# Mutating a minibinder against a bacterial ferredoxin

The target is a bacterial ferredoxin: MAFVVTDNCIKCKYTDCVEVCPVDCFHEGPNFLAIDPDECIDCTLCEPECPAKAIYPEDDVPAGQEAFVALNAELAKGWPVLTERKDAPADAAEWDGKPGKLPLLQR

The starting minibinder is: GPSKRERRRLKRKLARKLAKLKRILVAEVKQPVAIRMQIRLVMANGGDEAAMRKLRRMVRKARIIRRIHRETVREIAELKRLLQ

Modelled complex:
Amino acid sequence: MAFVVTDNCIKCKYTDCVEVCPVDCFHEGPNFLAIDPDECIDCTLCEPECPAKAIYPEDDVPAGQEAFVALNAELAKGWPVLTERKDAPADAAEWDGKPGKLPLLQR
Amino acid sequence: GPSKRERRRLKRKLARKLAKLKRILVAEVKQPVAIRMQIRLVMANGGDEAAMRKLRRMVRKARIIRRIHRETVREIAELKRLLQ
């Protein structure tokens, strides 16, 4: 079972999770992070570190967000790995908690 | 012993832990190589602070993986005992 980055990460991208991932399975997009499910070891360390509370076990994603399971797998293959946290976008707090951000996802 | 339903649940859980262990073992092959290469970079750059921070992160993450490895092995052993 892997962990999955979900909707609230979009336009927030706090990256706190990256610092604690022992296998560096987070891949960085322009406004989102994706977990590679083939690399994730199900260690649970990243979930409490996300200020946006956007990270869930794949079998416990919020209702209506099941598409993020496949989306993480797809995006992680094309995006470079991120191994160190970085500053969030200046407007991250304005977007944190807004629903339905999938149309804003930048590939 | 456990019921047929419980045995199926335990077998699924065991299969997931074995898959997790396989991924852990792959990481443990790669991390020492990456750490050795990063040490060489630090030495070549005269102890550059950014390179040192990266090295410290890599070592910390390797320690975390070894802890998770031990925990996973214990969990697998317990699941096998319950299935006997």

All structures and binding effects here are computed predictions, not experimental observations.

## Round 1: R23F

Problem: The claim is that R23F is predicted to bind better than the starting design, our first parent sequence. Agree or disagree?

Solution: Disagree; it is predicted to bind far worse. Arg23, on the binder's first helix, hydrogen-bonds to the backbone of target Cys40. Phenylalanine has no side-chain donor, which may explain why the variant finds no reliable pose.

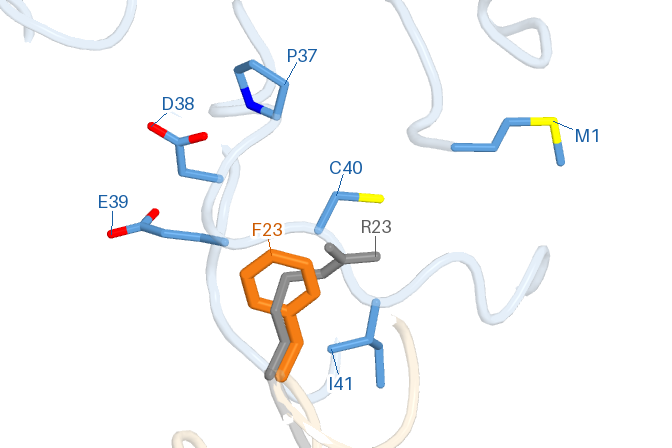
R23F near target Pro37, Cys40 and Ile41, with the old side chain gray, the new one orange and target residues blue. The close-ups each come from a single predicted structure, whose polar contacts are dashed; some don't hold up in repeat predictions, and the text doesn't count them.

## Round 2: K20R/K61A

Problem: Is K20R/K61A predicted to improve on the parent sequence?

Solution: No, it is a step backward, with uncertain docking. Binder Lys20 lies against target Ile41 and Asp42, hydrogen-bonding to the latter's backbone. Lys61, on the second helix, bonds to the backbone of target Val18, Cys21 and Thr83, rests against Cys21 and Pro22, and forms a salt bridge with Asp24. Alanine cannot supply that network, though Arg20 may share the blame.

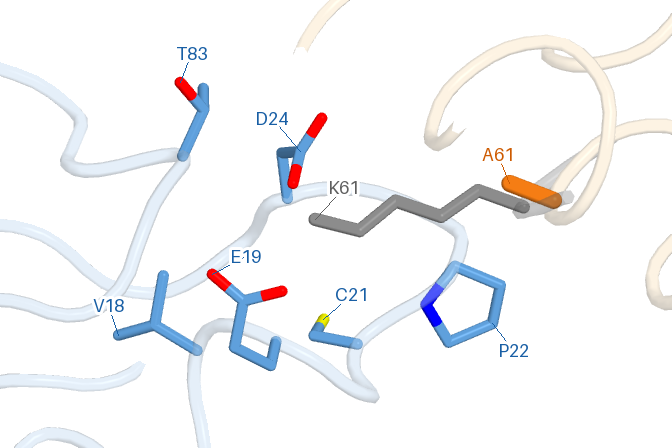
K61A laid onto the parent's pose, near target Val18, Cys21, Asp24 and Thr83.

## Round 3: I65Y

Problem: Label I65Y as a gain, a loss or neutral for predicted binding.

Solution: A large loss. Ile65, on the binder's second helix, nestles against target Pro22 and Val23. The variant cannot be placed with confidence, perhaps because a large ring with a polar tip fits this nonpolar patch poorly.

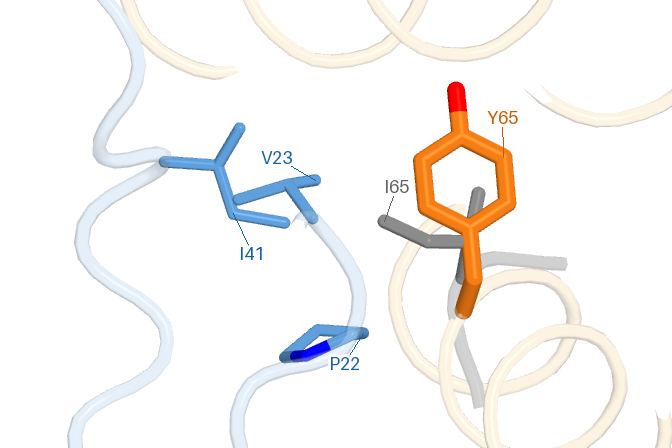
I65Y beside target Pro22, Val23 and Ile41.

## Round 4: R60K

Problem: Categorise the predicted effect of R60K: affinity-enhancing, affinity-reducing or affinity-neutral.

Solution: Roughly affinity-neutral. Arg60, on the binder's second helix, forms a salt bridge with target Glu19, whereas lysine keeps the charge but makes no lasting contact. That bridge appears dispensable. The parent sequence stays.

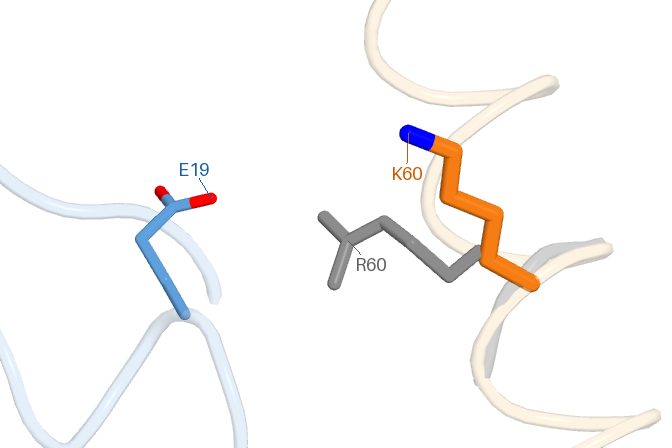
R60K beside target Glu19.

## Round 5: A27I/R60Q

Problem: A27I/R60Q is expected to bind better than the parent sequence. Agree or disagree?

Solution: Disagree; it is expected to bind worse, and its pose is doubtful. Ala27, on the binder's first helix, only grazes target Val23. Isoleucine adds bulk there, while glutamine removes the charge facing target Glu19. Either could be responsible.

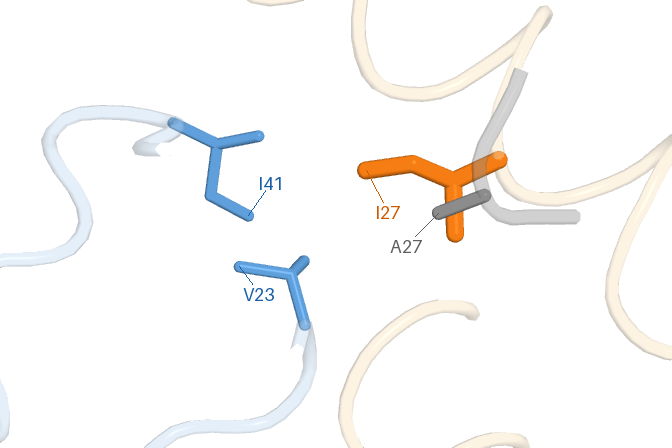
A27I beside target Val23 and Ile41.

## Round 6: K61E/I68T

Problem: Would you predict K61E/I68T to be an improvement on the parent sequence?

Solution: No, a long step backward, with no dependable pose. Glutamate puts negative charge where binder Lys61 pairs with target Asp24. Threonine adds polarity where Ile68, on the second helix, leans on target Ile41 and Cys43. Both are plausible costs.

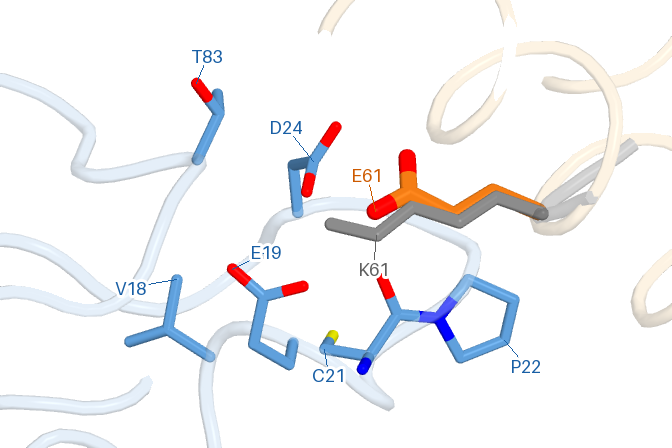
K61E laid onto the parent's pose, near target Glu19, Asp24 and Thr83.

## Round 7: K61V/I65M

Problem: Is K61V/I65M a predicted gain, loss or neutral change?

Solution: A large loss, with docking unresolved. Valine lacks the reach and charge that binder Lys61 brings to target Asp24. Methionine keeps binder position 65 nonpolar opposite target Pro22 and Val23, but we cannot judge it separately.

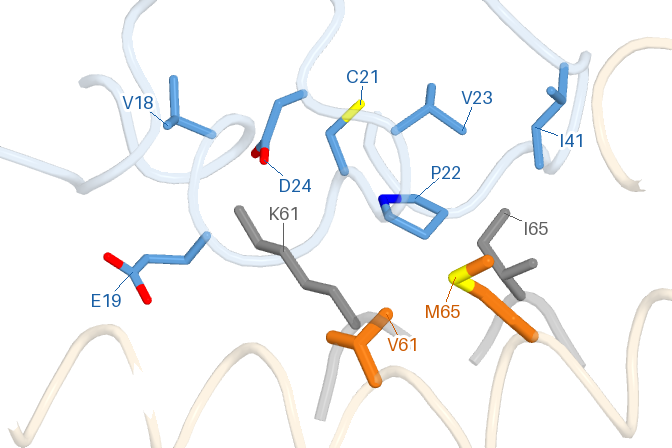
K61V/I65M laid onto the parent's pose, near target Pro22, Val23 and Asp24.

## Round 8: R57Y/K61H

Problem: Does R57Y/K61H enhance, reduce or preserve predicted affinity?

Solution: It reduces it sharply, and no convincing complex emerges. Arg57, on the binder's second helix, lies against target Glu84 and forms a salt bridge with it. Tyrosine is uncharged and histidine mostly so, so the pair probably gives up attraction to both Glu84 and Asp24 on the target.

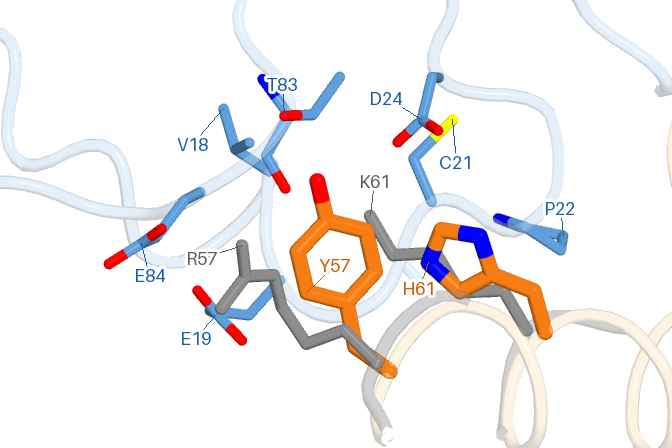
R57Y/K61H laid onto the parent's pose, near target Asp24, Thr83 and Glu84.

## Round 9: K61Y/I65V

Problem: The claim is that K61Y/I65V beats the parent sequence in predicted binding. Agree or disagree?

Solution: Disagree; it falls far behind, without a trustworthy pose. Tyrosine can donate a hydrogen bond but cannot replace binder Lys61's salt bridge to target Asp24. Valine also shortens the side chain facing target Pro22 and Val23, so the cause remains mixed.

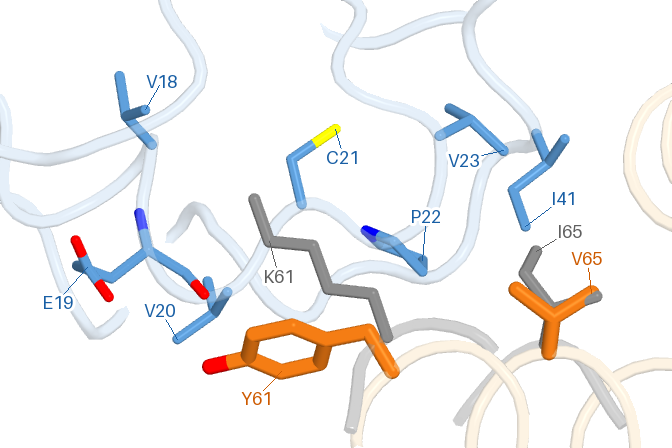
K61Y/I65V laid onto the parent's pose, near target Val18, Cys21, Pro22 and Val23.

## Round 10: I24F/I68Q

Problem: Is I24F/I68Q expected to improve on the parent sequence?

Solution: No, it is much worse, and its placement is uncertain. Binder Ile24 and Ile68 meet target Ile41 from different helices, with Ile68 also touching Cys43. A bulky ring or a polar amide could disturb this nonpolar packing.

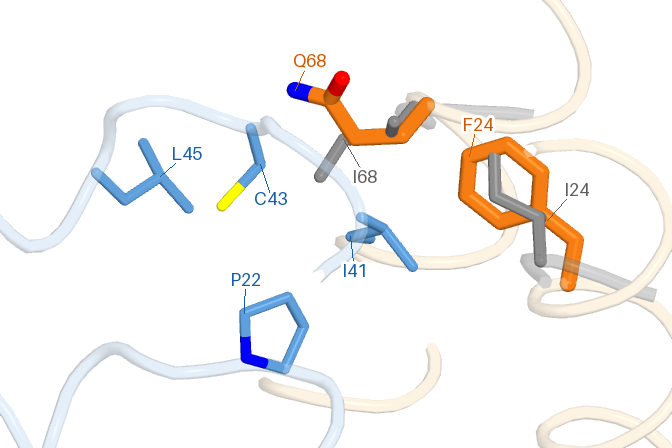
I24F/I68Q near target Ile41, Cys43 and Leu45.

## Round 11: R23Y/R60K

Problem: Label the predicted result of R23Y/R60K: gain, loss or neutral.

Solution: Loss, with no settled pose. R60K alone changes little, so suspicion falls on binder Tyr23. Like phenylalanine, it puts a rigid, uncharged ring where flexible arginine reaches the backbone of target Cys40.

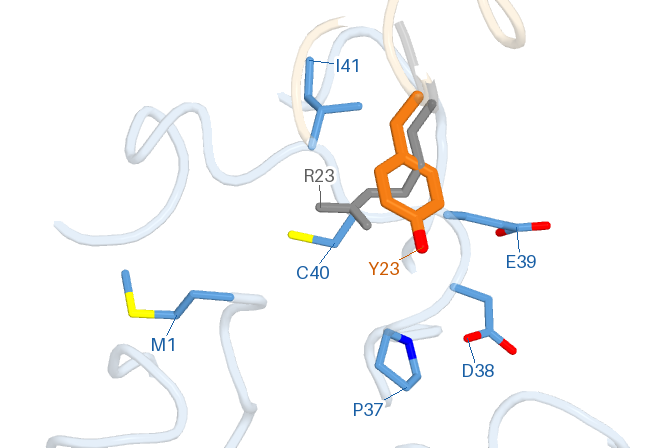
R23Y near target Pro37, Asp38 and Cys40.

## Round 12: R23K/R57N

Problem: Categorise R23K/R57N by its predicted effect on affinity.

Solution: Affinity-enhancing. Binder Lys23 keeps the bond to the backbone of target Cys40, adds one to that of Pro37, and rests against Asp38 and Ile41. Binder Asn57 trades the salt bridge with target Glu84 for a hydrogen bond to Glu19. Lysine's flexible, charged donor seems suited to this loop, but neither mutation is tested alone. Both enter the parent sequence.

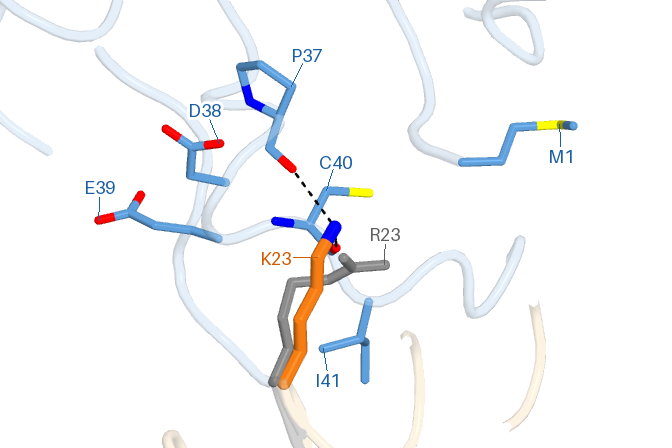
R23K near target Pro37, Asp38, Cys40 and Ile41.

## Round 13: A27I/K54F

Problem: A27I/K54F is predicted to be a better binder than the new parent sequence. Agree or disagree?

Solution: Disagree; the prediction is worse. Binder Ile27 now presses on target Val23, but Phe54, on the second helix, merely brushes target Thr83, whereas Lys54 lies against Glu84. Binder Arg53 gains a salt bridge to Glu84. Meanwhile binder Ile24 leaves target Ile41, and binder Gln31 and Lys61 lose their backbone bonds to target Pro22 and Val18, respectively. Local gains may come at the expense of the wider fit.

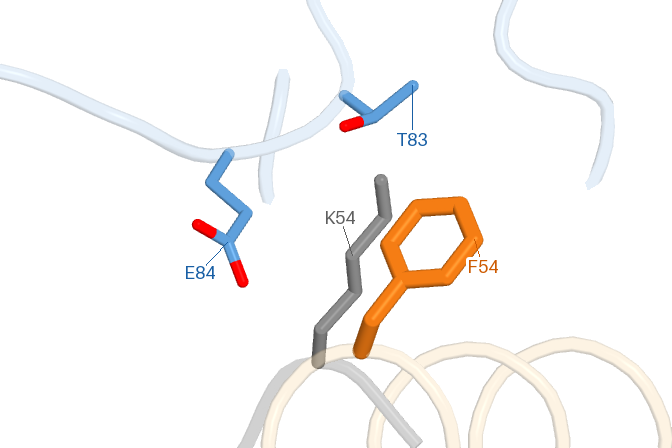
K54F beside target Thr83 and Glu84.

## Round 14: K20M/I68V

Problem: Would you expect K20M/I68V to improve on the parent sequence?

Solution: Yes, it is a predicted improvement. Binder Lys20 and Ile68 both touch target Ile41 in the parent; Met20 instead lies against Asp42 and Cys43, and Val68 against Cys43. Binder Arg53 gains a salt bridge to target Glu84 and Lys61 settles against Glu19, while binder Ile24 and Ile65 leave target Ile41 and Val23. Nonpolar packing around Cys43 may be the benefit, though the credit cannot be divided. Both mutations are carried forward.

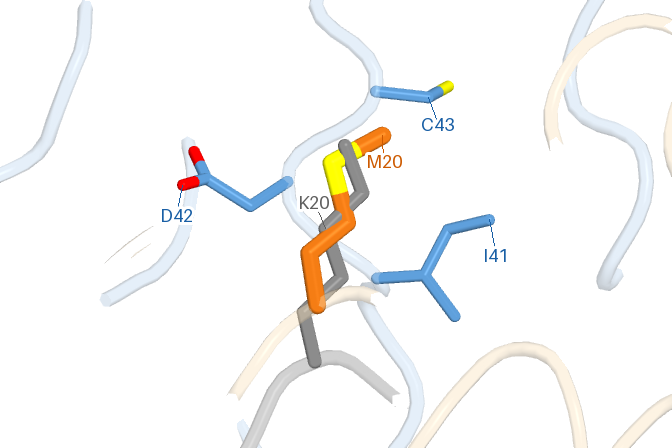
K20M beside target Ile41, Asp42 and Cys43.

## Round 15: R16E/I64L

Problem: Gain, loss or neutral: what is the prediction for R16E/I64L?

Solution: Loss. Arg16, on the binder's first helix, touches target Met1 and forms a salt bridge with Asp42; glutamate holds no stable contact. On the second helix, Leu64 extends isoleucine's contact with target Pro22 to Val20 and Leu45, and Asn57 comes against target Glu84. The charge reversal plausibly outweighs this extra packing, but the mutations are not separated.

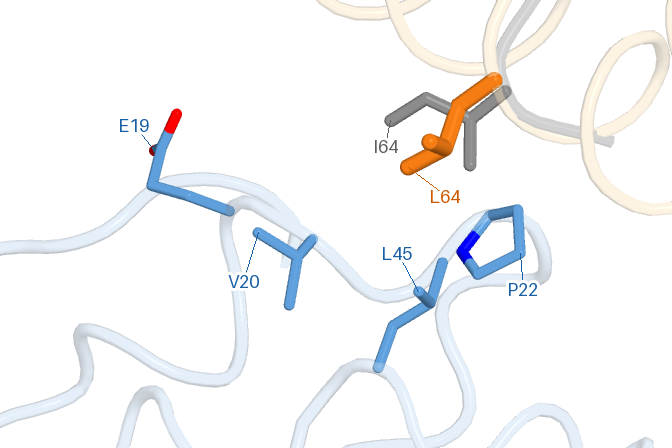
I64L near target Val20, Pro22 and Leu45.

## Round 16: K61L

Problem: Is K61L predicted to be affinity-enhancing, affinity-reducing or affinity-neutral?

Solution: Strongly affinity-reducing, with no credible pose. Here binder Lys61 changes alone. Leucine might mimic its packing against target Glu19, Cys21 and Pro22, but cannot bond to the backbone of Val18 and Thr83 or pair with Asp24. The charged tip seems crucial, consistent with every earlier substitution here.

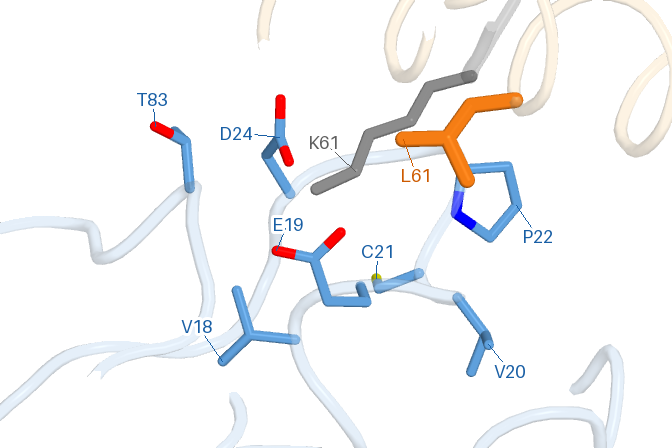
K61L laid out near target Val18, Pro22, Asp24 and Thr83.

## Round 17: I65L

Problem: The claim is that I65L has better predicted binding than the parent sequence. Agree or disagree?

Solution: Agree, and it becomes the parent sequence. Both side chains rest on target Pro22, and binder Lys61 loses its packing against target Cys21, so the contacts do not explain the gain. Leucine's greater preference for helices may help.

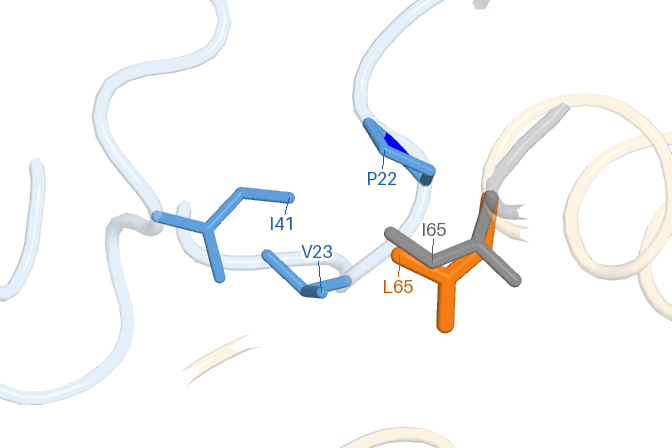
I65L beside target Pro22, Val23 and Ile41.

## Round 18: L65H

Problem: Is L65H predicted to be an improvement on the parent sequence?

Solution: No, a step backward, so leucine stays. Histidine still touches target Pro22, but binder Gln31 and Lys61 lose their contacts with that proline, and binder Arg16 leaves target Met1. As with tyrosine, a polar ring seems a poor match here.

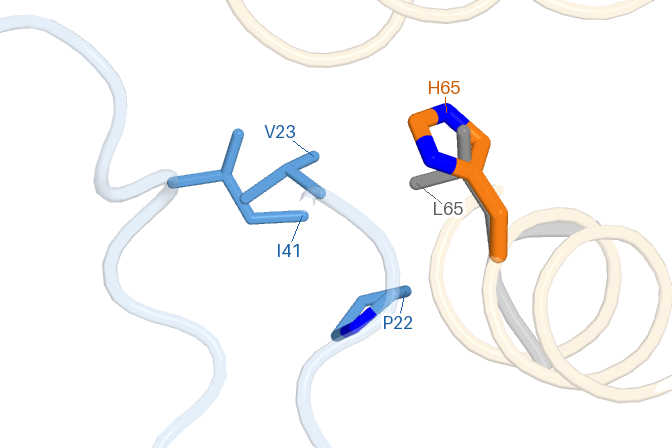
L65H beside target Pro22, Val23 and Ile41.

## The resulting design

The best design comes from round 17 and carries K20M/R23K/R57N/I65L/I68V. It is predicted to bind far better than the start, with a confidently modelled interface.

Its sequence is: GPSKRERRRLKRKLARKLAMLKKILVAEVKQPVAIRMQIRLVMANGGDEAAMRKLRNMVRKARILRRVHRETVREIAELKRLLQ

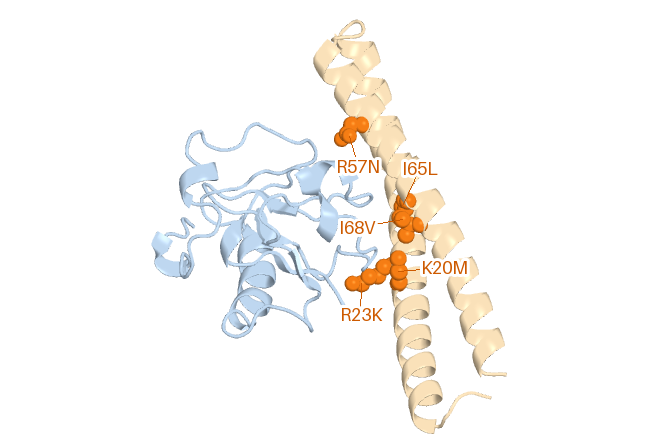
The final complex, with the target pale blue, the binder pale orange and side chains that differ from the start as orange spheres.

## What this target wants

The predictions favor flexible, positively charged side chains at the target's acidic loops. The clearest case is binder Lys61, which pairs with target Asp24 and bonds to the backbone of Val18 and Thr83. Binder Lys23 reaches the backbone of target Pro37 and Cys40, and binder Arg16 pairs with target Asp42. Binder Gln31 and Asn57 add backbone bonds to target Pro22 and Thr83 in the final model, while Arg60's bridge to target Glu19 appears optional.

They also favor aliphatic packing: binder Ile64 and Leu65 on target Pro22, and binder Met20 and Val68 on target Cys43. Of these, only Leu65 has a benefit shown in isolation.

The predictions argue against replacing binder Lys61 and against rings at positions 23 and 65. More tentatively, since the evidence comes from paired mutations, they disfavor negative charge at 16, added bulk at 24 or 27, and polar side chains at 68.